# Side-chain chemistry at a serine-rich surface of an NLP/P60 protein

The binding site examined on the NLP/P60 protein of Leadbetterella byssophila posed a problem of mixed chemistry. Exposed aromatic rings lay among serines, an asparagine and basic residues, largely on loops. A binder had to cover the nonpolar surface without depriving the polar groups of hydrogen-bond partners. Every structure and every verdict on binding below came from computation, with none measured.

Target sequence: MRKQILLIALVLFFASCKKNSAPAANKNQILPDIALRYKGTPYKYGGNTAQGMDCSGLVFRTFAELNRSFPRSSYEQAEIFPSVPQSQIREGDLLYFKIGKTKQINHTGIVTRVVNKETIMFIHSSSSAGVREDNLYSKYWAPKFVKATRPKI

Starting binder, a 63-residue minibinder: QDYDLPLEPFVIRLYERRHLGELSFAEMAEEMRRYIERRPEFREEGEEVVEEFEDEAREEAAA

The predicted pose of the binder on its target:
Amino acid sequence: MRKQILLIALVLFFASCKKNSAPAANKNQILPDIALRYKGTPYKYGGNTAQGMDCSGLVFRTFAELNRSFPRSSYEQAEIFPSVPQSQIREGDLLYFKIGKTKQINHTGIVTRVVNKETIMFIHSSSSAGVREDNLYSKYWAPKFVKATRPKI
Amino acid sequence: QDYDLPLEPFVIRLYERRHLGELSFAEMAEEMRRYIERRPEFREEGEEVVEEFEDEAREEAAA
């Protein structure tokens, strides 16, 4: 009985290690996984470090960690990659918003989880709360959404 | 309020504070006027923003 428990624990340990090495090969998770490490970073206008970030600074930093250049402003970032239909949004897509009465995109984030038709989570640097996740379909964010784009990683 | 922010980040923060229930549109207009007093280089654009917030406040009062 003790030897069988030990063998079962050993098998579960190896299976657990294999599962814990979960396929980072899912390219859709590269940007979200990087950005999620900055969760809780305070907001800082013009910032792109762990000491403080603005919205486009988070995205800029995420690409910089992959040794990729990317524009610093959200409205320029919005023009780099092809748009995708809202119904096809997936993890790793970039979201762009207009907050207030503006002619220009002024906010951005990275899709971290597509949960269902009413919930798509994205990570961004909120100007009031710093780096956090929010729902695209919330009452606040849904009417501000402009487009999604799909990075080539 | 962080009056050291440039105009657009300051305005975005006002919208987020309203979303959190901290400000009305009328109070946002007042905060924007204080910002313009501190940052007169933004007076022209800032006054347009004040008008937008005042319009929103009037629409809320009429609803």

Each candidate was made from the running best and compared with it. All substitutions were in the binder.

## The first helix and its neighbours

The first candidate combined P6M, Y15F and E52Y. Binder P6, in the N-terminal loop, had rested on target Y45; Y15, in the first helix, lay against target I99 and G100; and E52, in the third helix, touched target K101. The candidate scored far below the starting design. It could not be placed reliably on the target, and no single substitution could be blamed.

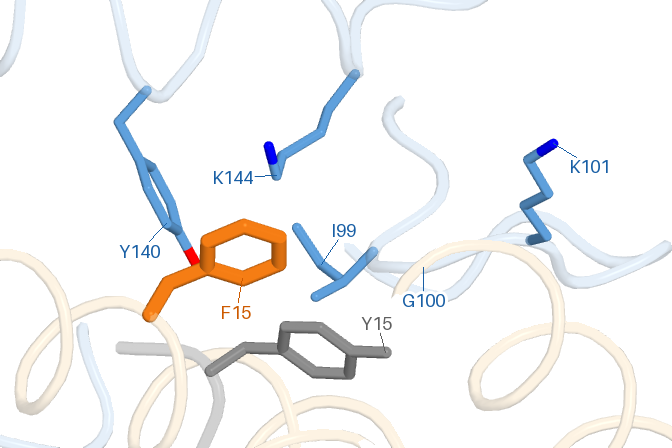
Y15F near target I99, G100 and Y140, with the old side chain gray, the new one orange and target residues blue. These views use one predicted model apiece and draw its polar contacts as dashes; only those that persist from model to model count as bonds in the text.

R13L replaced a first-helix arginine that had hydrogen-bonded to the backbone of target S127. Predicted binding was stronger, and this candidate became the running best. The leucine lay across target S127 and S128, while binder E16 lost its bond to the S127 side chain. Covering the serines with a less flexible, uncharged group was apparently worth more than the polar contacts given up.

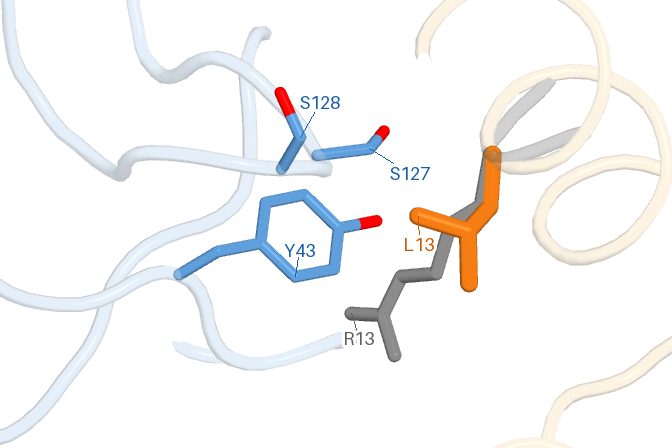
R13L beside target S127 and S128.

E8Q, Y15W and E16Q then altered three first-helix residues. E8 had hydrogen-bonded to target N106, Y15 met target I99 and G100, and E16 bonded to the target's serine stretch, S126 to S128. The result was a much poorer predicted binder, with no dependable pose. Neutralizing two carboxylates could have weakened their hydrogen bonds, or the larger ring could have fitted badly.

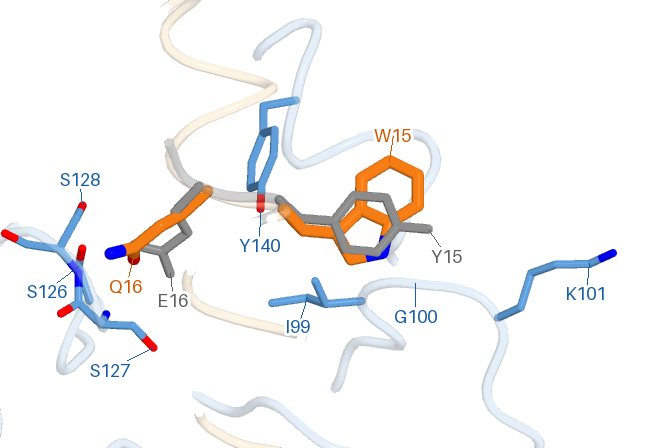
E16Q and Y15W, overlaid on the earlier design's pose, with target I99, G100 and S126 to S128.

Another candidate carried P9V, L20Q and E52A. In the first helix, P9 had leaned on target Y45 and L20 only grazed target S128, while E52 met target K101. Predicted binding was greatly reduced, and the binding geometry was uncertain. Losing the fit of proline against tyrosine was one possible cause, inseparable here from the other two changes.

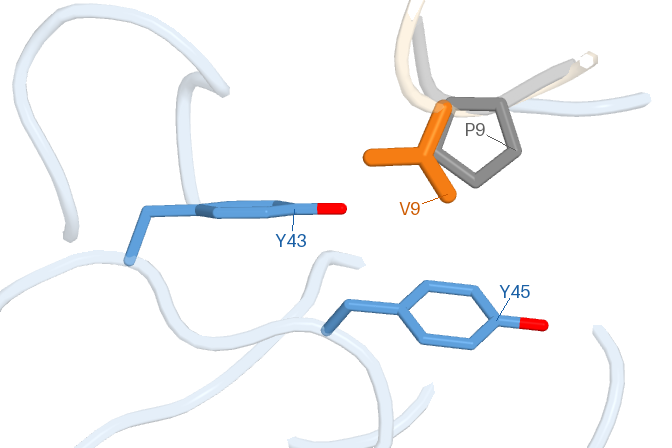
P9V, overlaid on the earlier design's pose, near target Y43 and Y45.

E8L, made alone, put a hydrocarbon in place of the carboxylate that touched and hydrogen-bonded to target N106. By the score it was far inferior, and no trustworthy complex emerged. A leucine side chain cannot accept a hydrogen bond from an asparagine amide, so the loss suggested that this polar pairing helped to locate the helix.

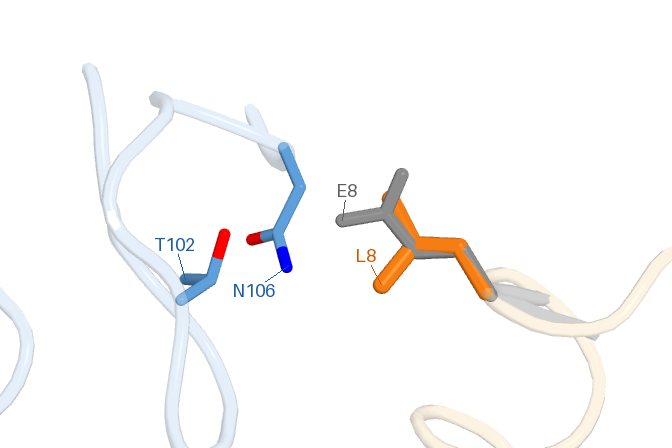
E8L beside target T102 and N106.

## The helix along the serine stretch

R17L changed a first-helix arginine that had no consistent contact with the target. Predicted binding improved, and the substitution was carried forward with R13L. The leucine made no consistent contact either, so the contacts did not explain the gain. Removing a positive charge from a binder facing basic residues might have contributed.

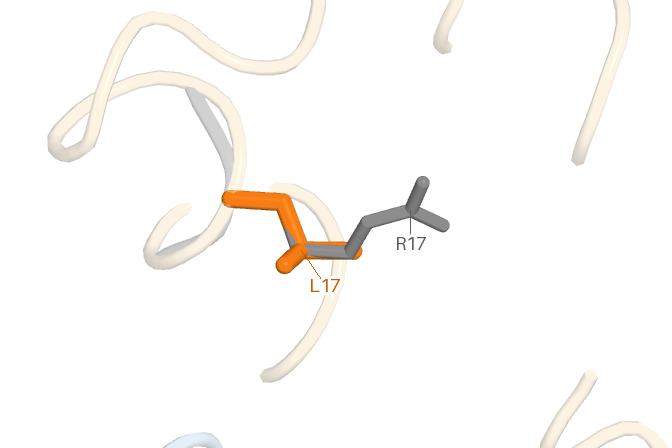
R17L, with no target residue close enough to be drawn.

E16D, R18L and L20F were introduced together in the same helix. E16 had lain along target S126 to S128, bonding to the S128 side chain and the backbone of S127 and S128. R18 had no regular partner, and L20 brushed S128. This candidate scored above the running best and replaced it.

The shorter D16 hydrogen-bonded to the target S126 and S128 side chains and the S128 backbone. F20 reached target A129 and R132, whereas L18 still had no regular partner. The backbone of binder Y15 gained a hydrogen bond to target Y140. Binder E8 kept its bond to target N106 but no longer nestled against it, and binder E56 lost a salt bridge to target K101. A compact polar anchor beside a broad aromatic contact plausibly explained the gain, although no substitution was isolated.

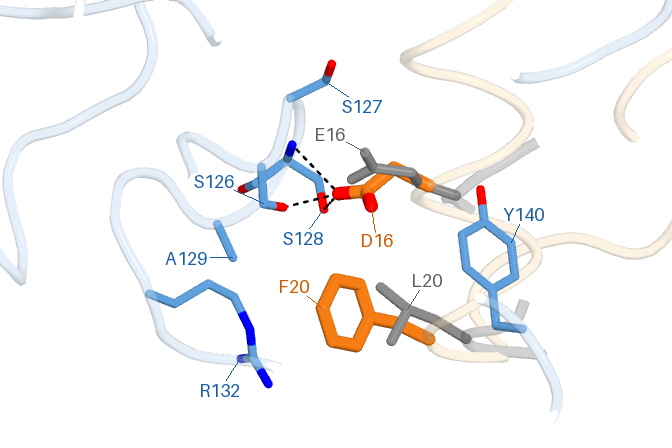
E16D and L20F with target S126 to S128, A129 and R132.

## The flanking tyrosines and the helix between them

E8Q, P9I and H19Y changed the residues that bonded to target N106, rested on target Y45 and lay against target Y140, respectively. Predicted binding was much weaker, with no well-defined pose. Each substitution disturbed an existing contact, by removing a charge or adding bulk, and their shares of the loss remained unknown.

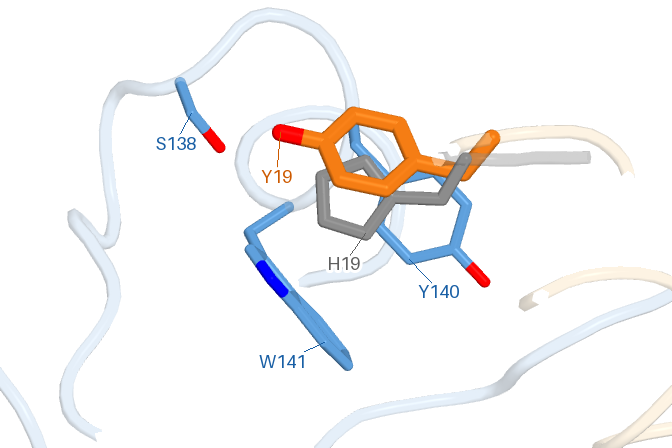
H19Y near target S138, Y140 and W141.

The next candidate combined L5V, I12L and F20V. Loop residue L5 had touched target Y45, I12 in the first helix spanned target I99 and N106, and F20 covered target A129 and R132. It scored well below the running best. V5 still met Y45, but L12 retained only I99, and V20 merely skimmed target S128. All three positions remained hydrophobic, so the loss probably reflected side-chain shape and reach.

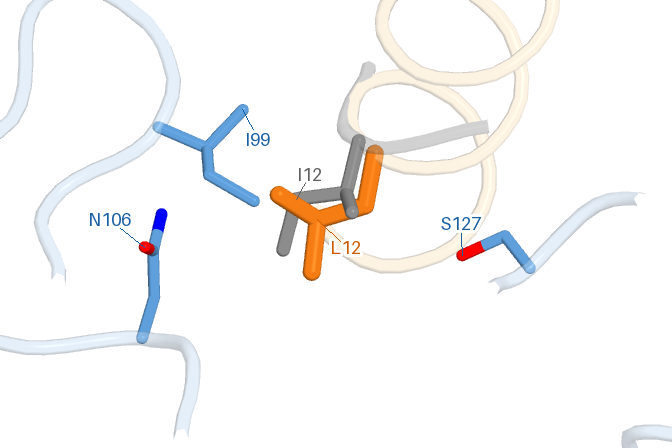
I12L among target I99, N106 and S127.

L13D placed a carboxylate where leucine had covered target S127 and S128. This single change gave a far poorer predicted binder. The aspartate touched and hydrogen-bonded to S127, and binder E8 regained close contact with target N106, but position 13 no longer reached S128. The new bond probably failed to repay the lost coverage and the cost of stripping water from a charge close to binder D16.

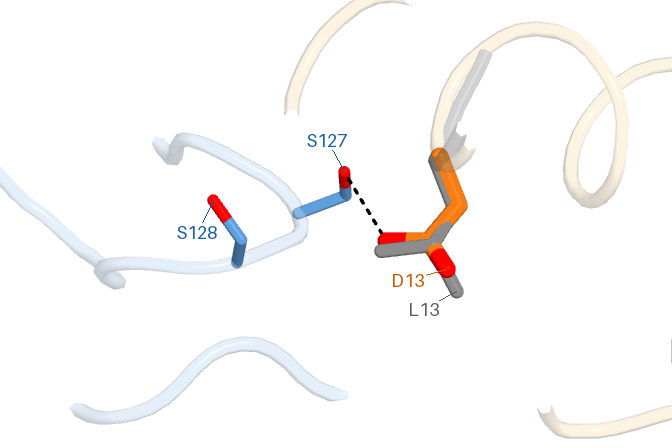
L13D beside target S127 and S128.

E8D, F20E and S24D put acidic residues at three positions. E8 had bonded to target N106, F20 lay on target A129 and R132, and loop residue S24 had no lasting contact. Predicted binding fell sharply, and the binder's placement became unreliable. Although glutamate could in principle pair with R132, any such benefit was insufficient in a candidate that also lost the ring and shortened residue 8.

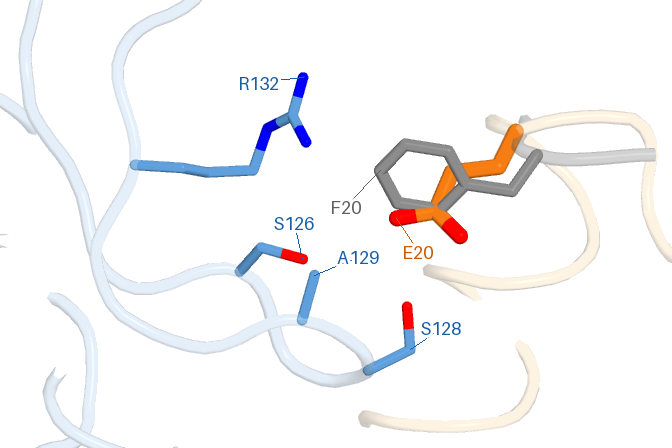
F20E, overlaid on the earlier design's pose, near target S128, A129 and R132.

L5F, E8Q and D16E modified the binder's contacts with target Y45, with N106, and with S126 and S128, respectively. The combination was markedly inferior by the score. F5 reached both target Y43 and Y45, E16 bonded along the serines, and the salt bridge from binder E56 to target K101 returned. However, Q8 only brushed target T102 and N106, binder Y15 lost its bond to target Y140, and F20 left target A129 and R132. The helix may have shifted, with gains in some places failing to offset losses along its length.

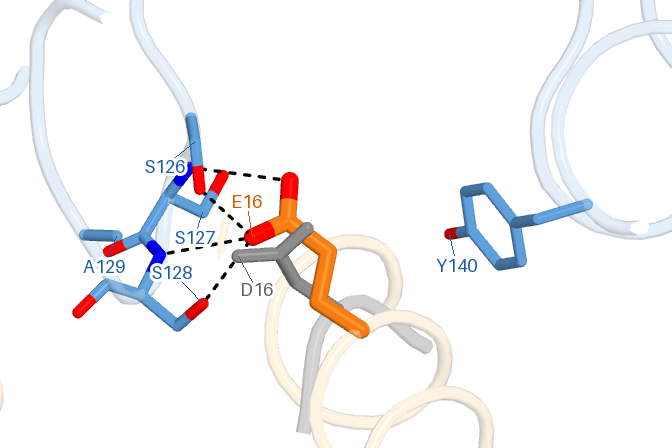
D16E with target S126 to S128, A129 and Y140.

## Individual contacts with the target's loops

L13G removed the side chain lying over target S127 and S128. Predicted binding was far weaker, and no credible pose was obtained. Glycine offers no side chain to cover the serines and also tends to destabilize helices, either of which could have accounted for the result.

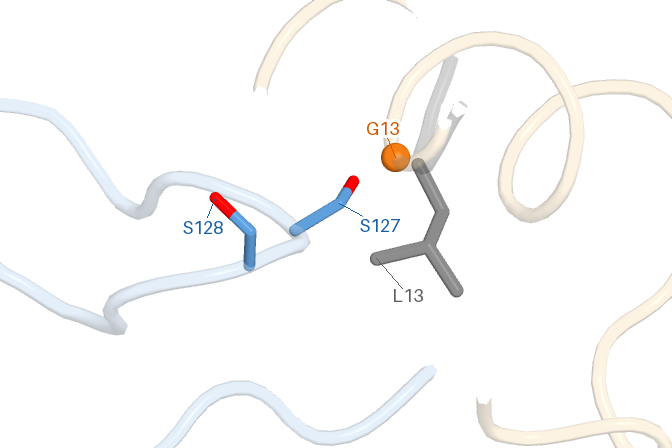
L13G beside target S127 and S128.

H19W enlarged the ring that met target Y140. The candidate scored far below the running best. Tryptophan still touched Y140, so the contacts offered no clear explanation. A small, polar ring may have suited this position better, a reading also compatible with the earlier candidate containing H19Y.

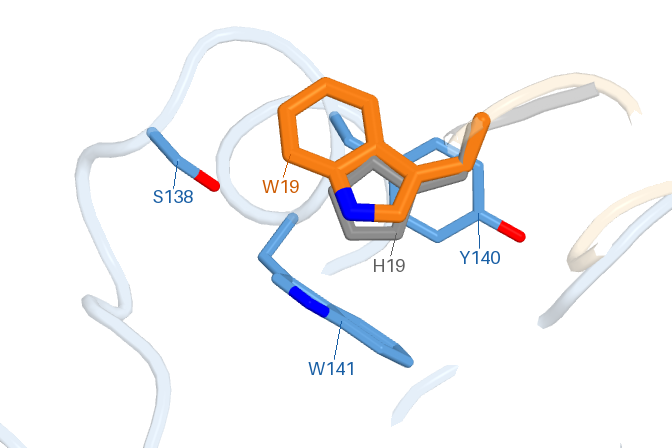
H19W near target S138, Y140 and W141.

Y15F, now made alone, removed only the hydroxyl from a residue that lay against target I99 and G100 and bonded through its backbone to target Y140. Predicted binding was heavily reduced, leaving the pose unresolved. The known contacts did not explain this, since phenylalanine retains both ring and backbone. The hydroxyl, also absent from the earlier W15, might have supported the local structure or favored a partly solvated position.

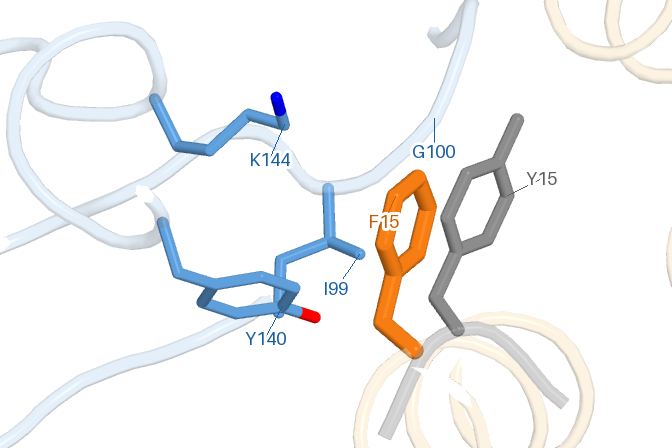
Y15F near target I99, G100, Y140 and K144.

L13Y exchanged the leucine over target S127 and S128 for an aromatic residue. Predicted binding was essentially unchanged, and the running best kept its leucine. Tyrosine covered the same two serines. Taken with the arginine, aspartate and glycine results, this suggested that the position called for a sizeable uncharged side chain, with some freedom of shape.

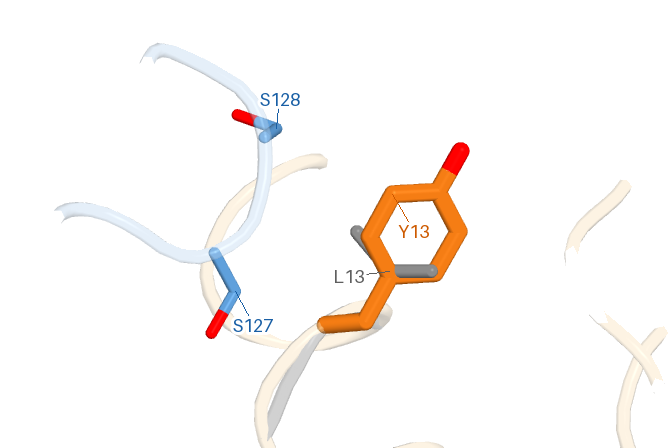
L13Y beside target S127 and S128.

## Contacts outside the first helix

P6S replaced the loop proline resting on target Y45. It produced a much poorer predicted binder, for which no convincing pose was found. Proline both restrains the backbone and presents a ring that sits well against aromatic faces. Serine does neither, and the methionine tried earlier also lacked these features, so their loss was a likely cause.

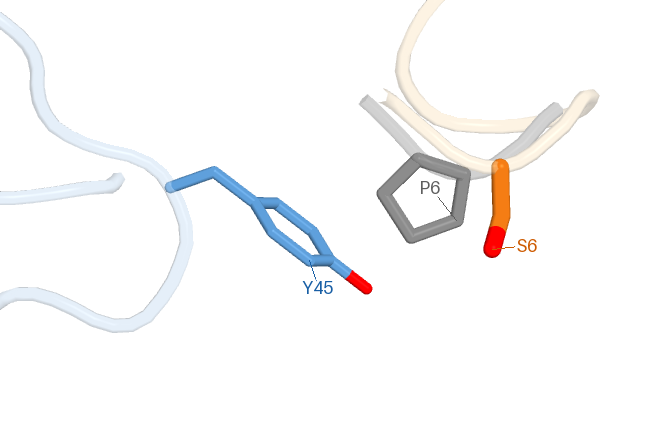
P6S beside target Y45.

E8M, L17F and E52L were tested together. E8 had hydrogen-bonded to target N106, L17 by this stage touched target S128, and E52 lay against target K101. The candidate was far inferior by the score and had no secure placement. Loss of the carboxylate at position 8 was consistent with the E8L result, although the other two substitutions could also have contributed.

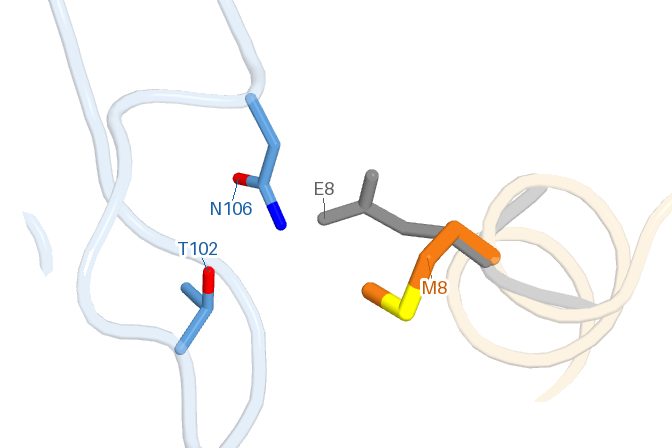
E8M, overlaid on the earlier design's pose, near target T102 and N106.

## The interface as a whole

The best design overall carried R13L, E16D, R17L, R18L and L20F. It scored far above the starting design, and its interface was predicted with confidence.

Final sequence: QDYDLPLEPFVILLYDLLHFGELSFAEMAEEMRRYIERRPEFREEGEEVVEEFEDEAREEAAA

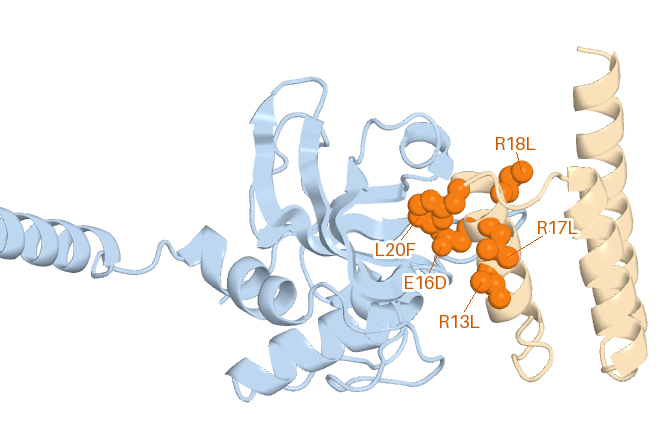
The final complex, with the target pale blue, the binder pale orange and side chains that differ from the start as orange spheres.

The predictions favored a binder whose first helix set two carboxylates among closely fitted, largely nonpolar contacts. E8 paired with target N106, and D16 with target S126 and S128. Around them, the preferred residues were leucine or tyrosine at 13 over the serines, uncharged leucine at 17, tyrosine at 15 against target I99 and G100, and histidine at 19 against target Y140. Target Y45 was covered by L5, P6 and P9, of which P6 had the clearest support. I12 against target I99 and N106, F20 against target A129 and R132, and E52 beside target K101 completed the interface. Their individual value, like that of L5, P9 and D16, was less certain because they were varied only in combinations.

The predictions disfavored charge or glycine at 13, loss of the glutamate at 8, removal of the hydroxyl at 15, tryptophan at 19 and loss of the proline at 6. Overall, they favored hydrogen bonds at a few well-placed positions, with uncharged side chains of suitable size covering the surface between them.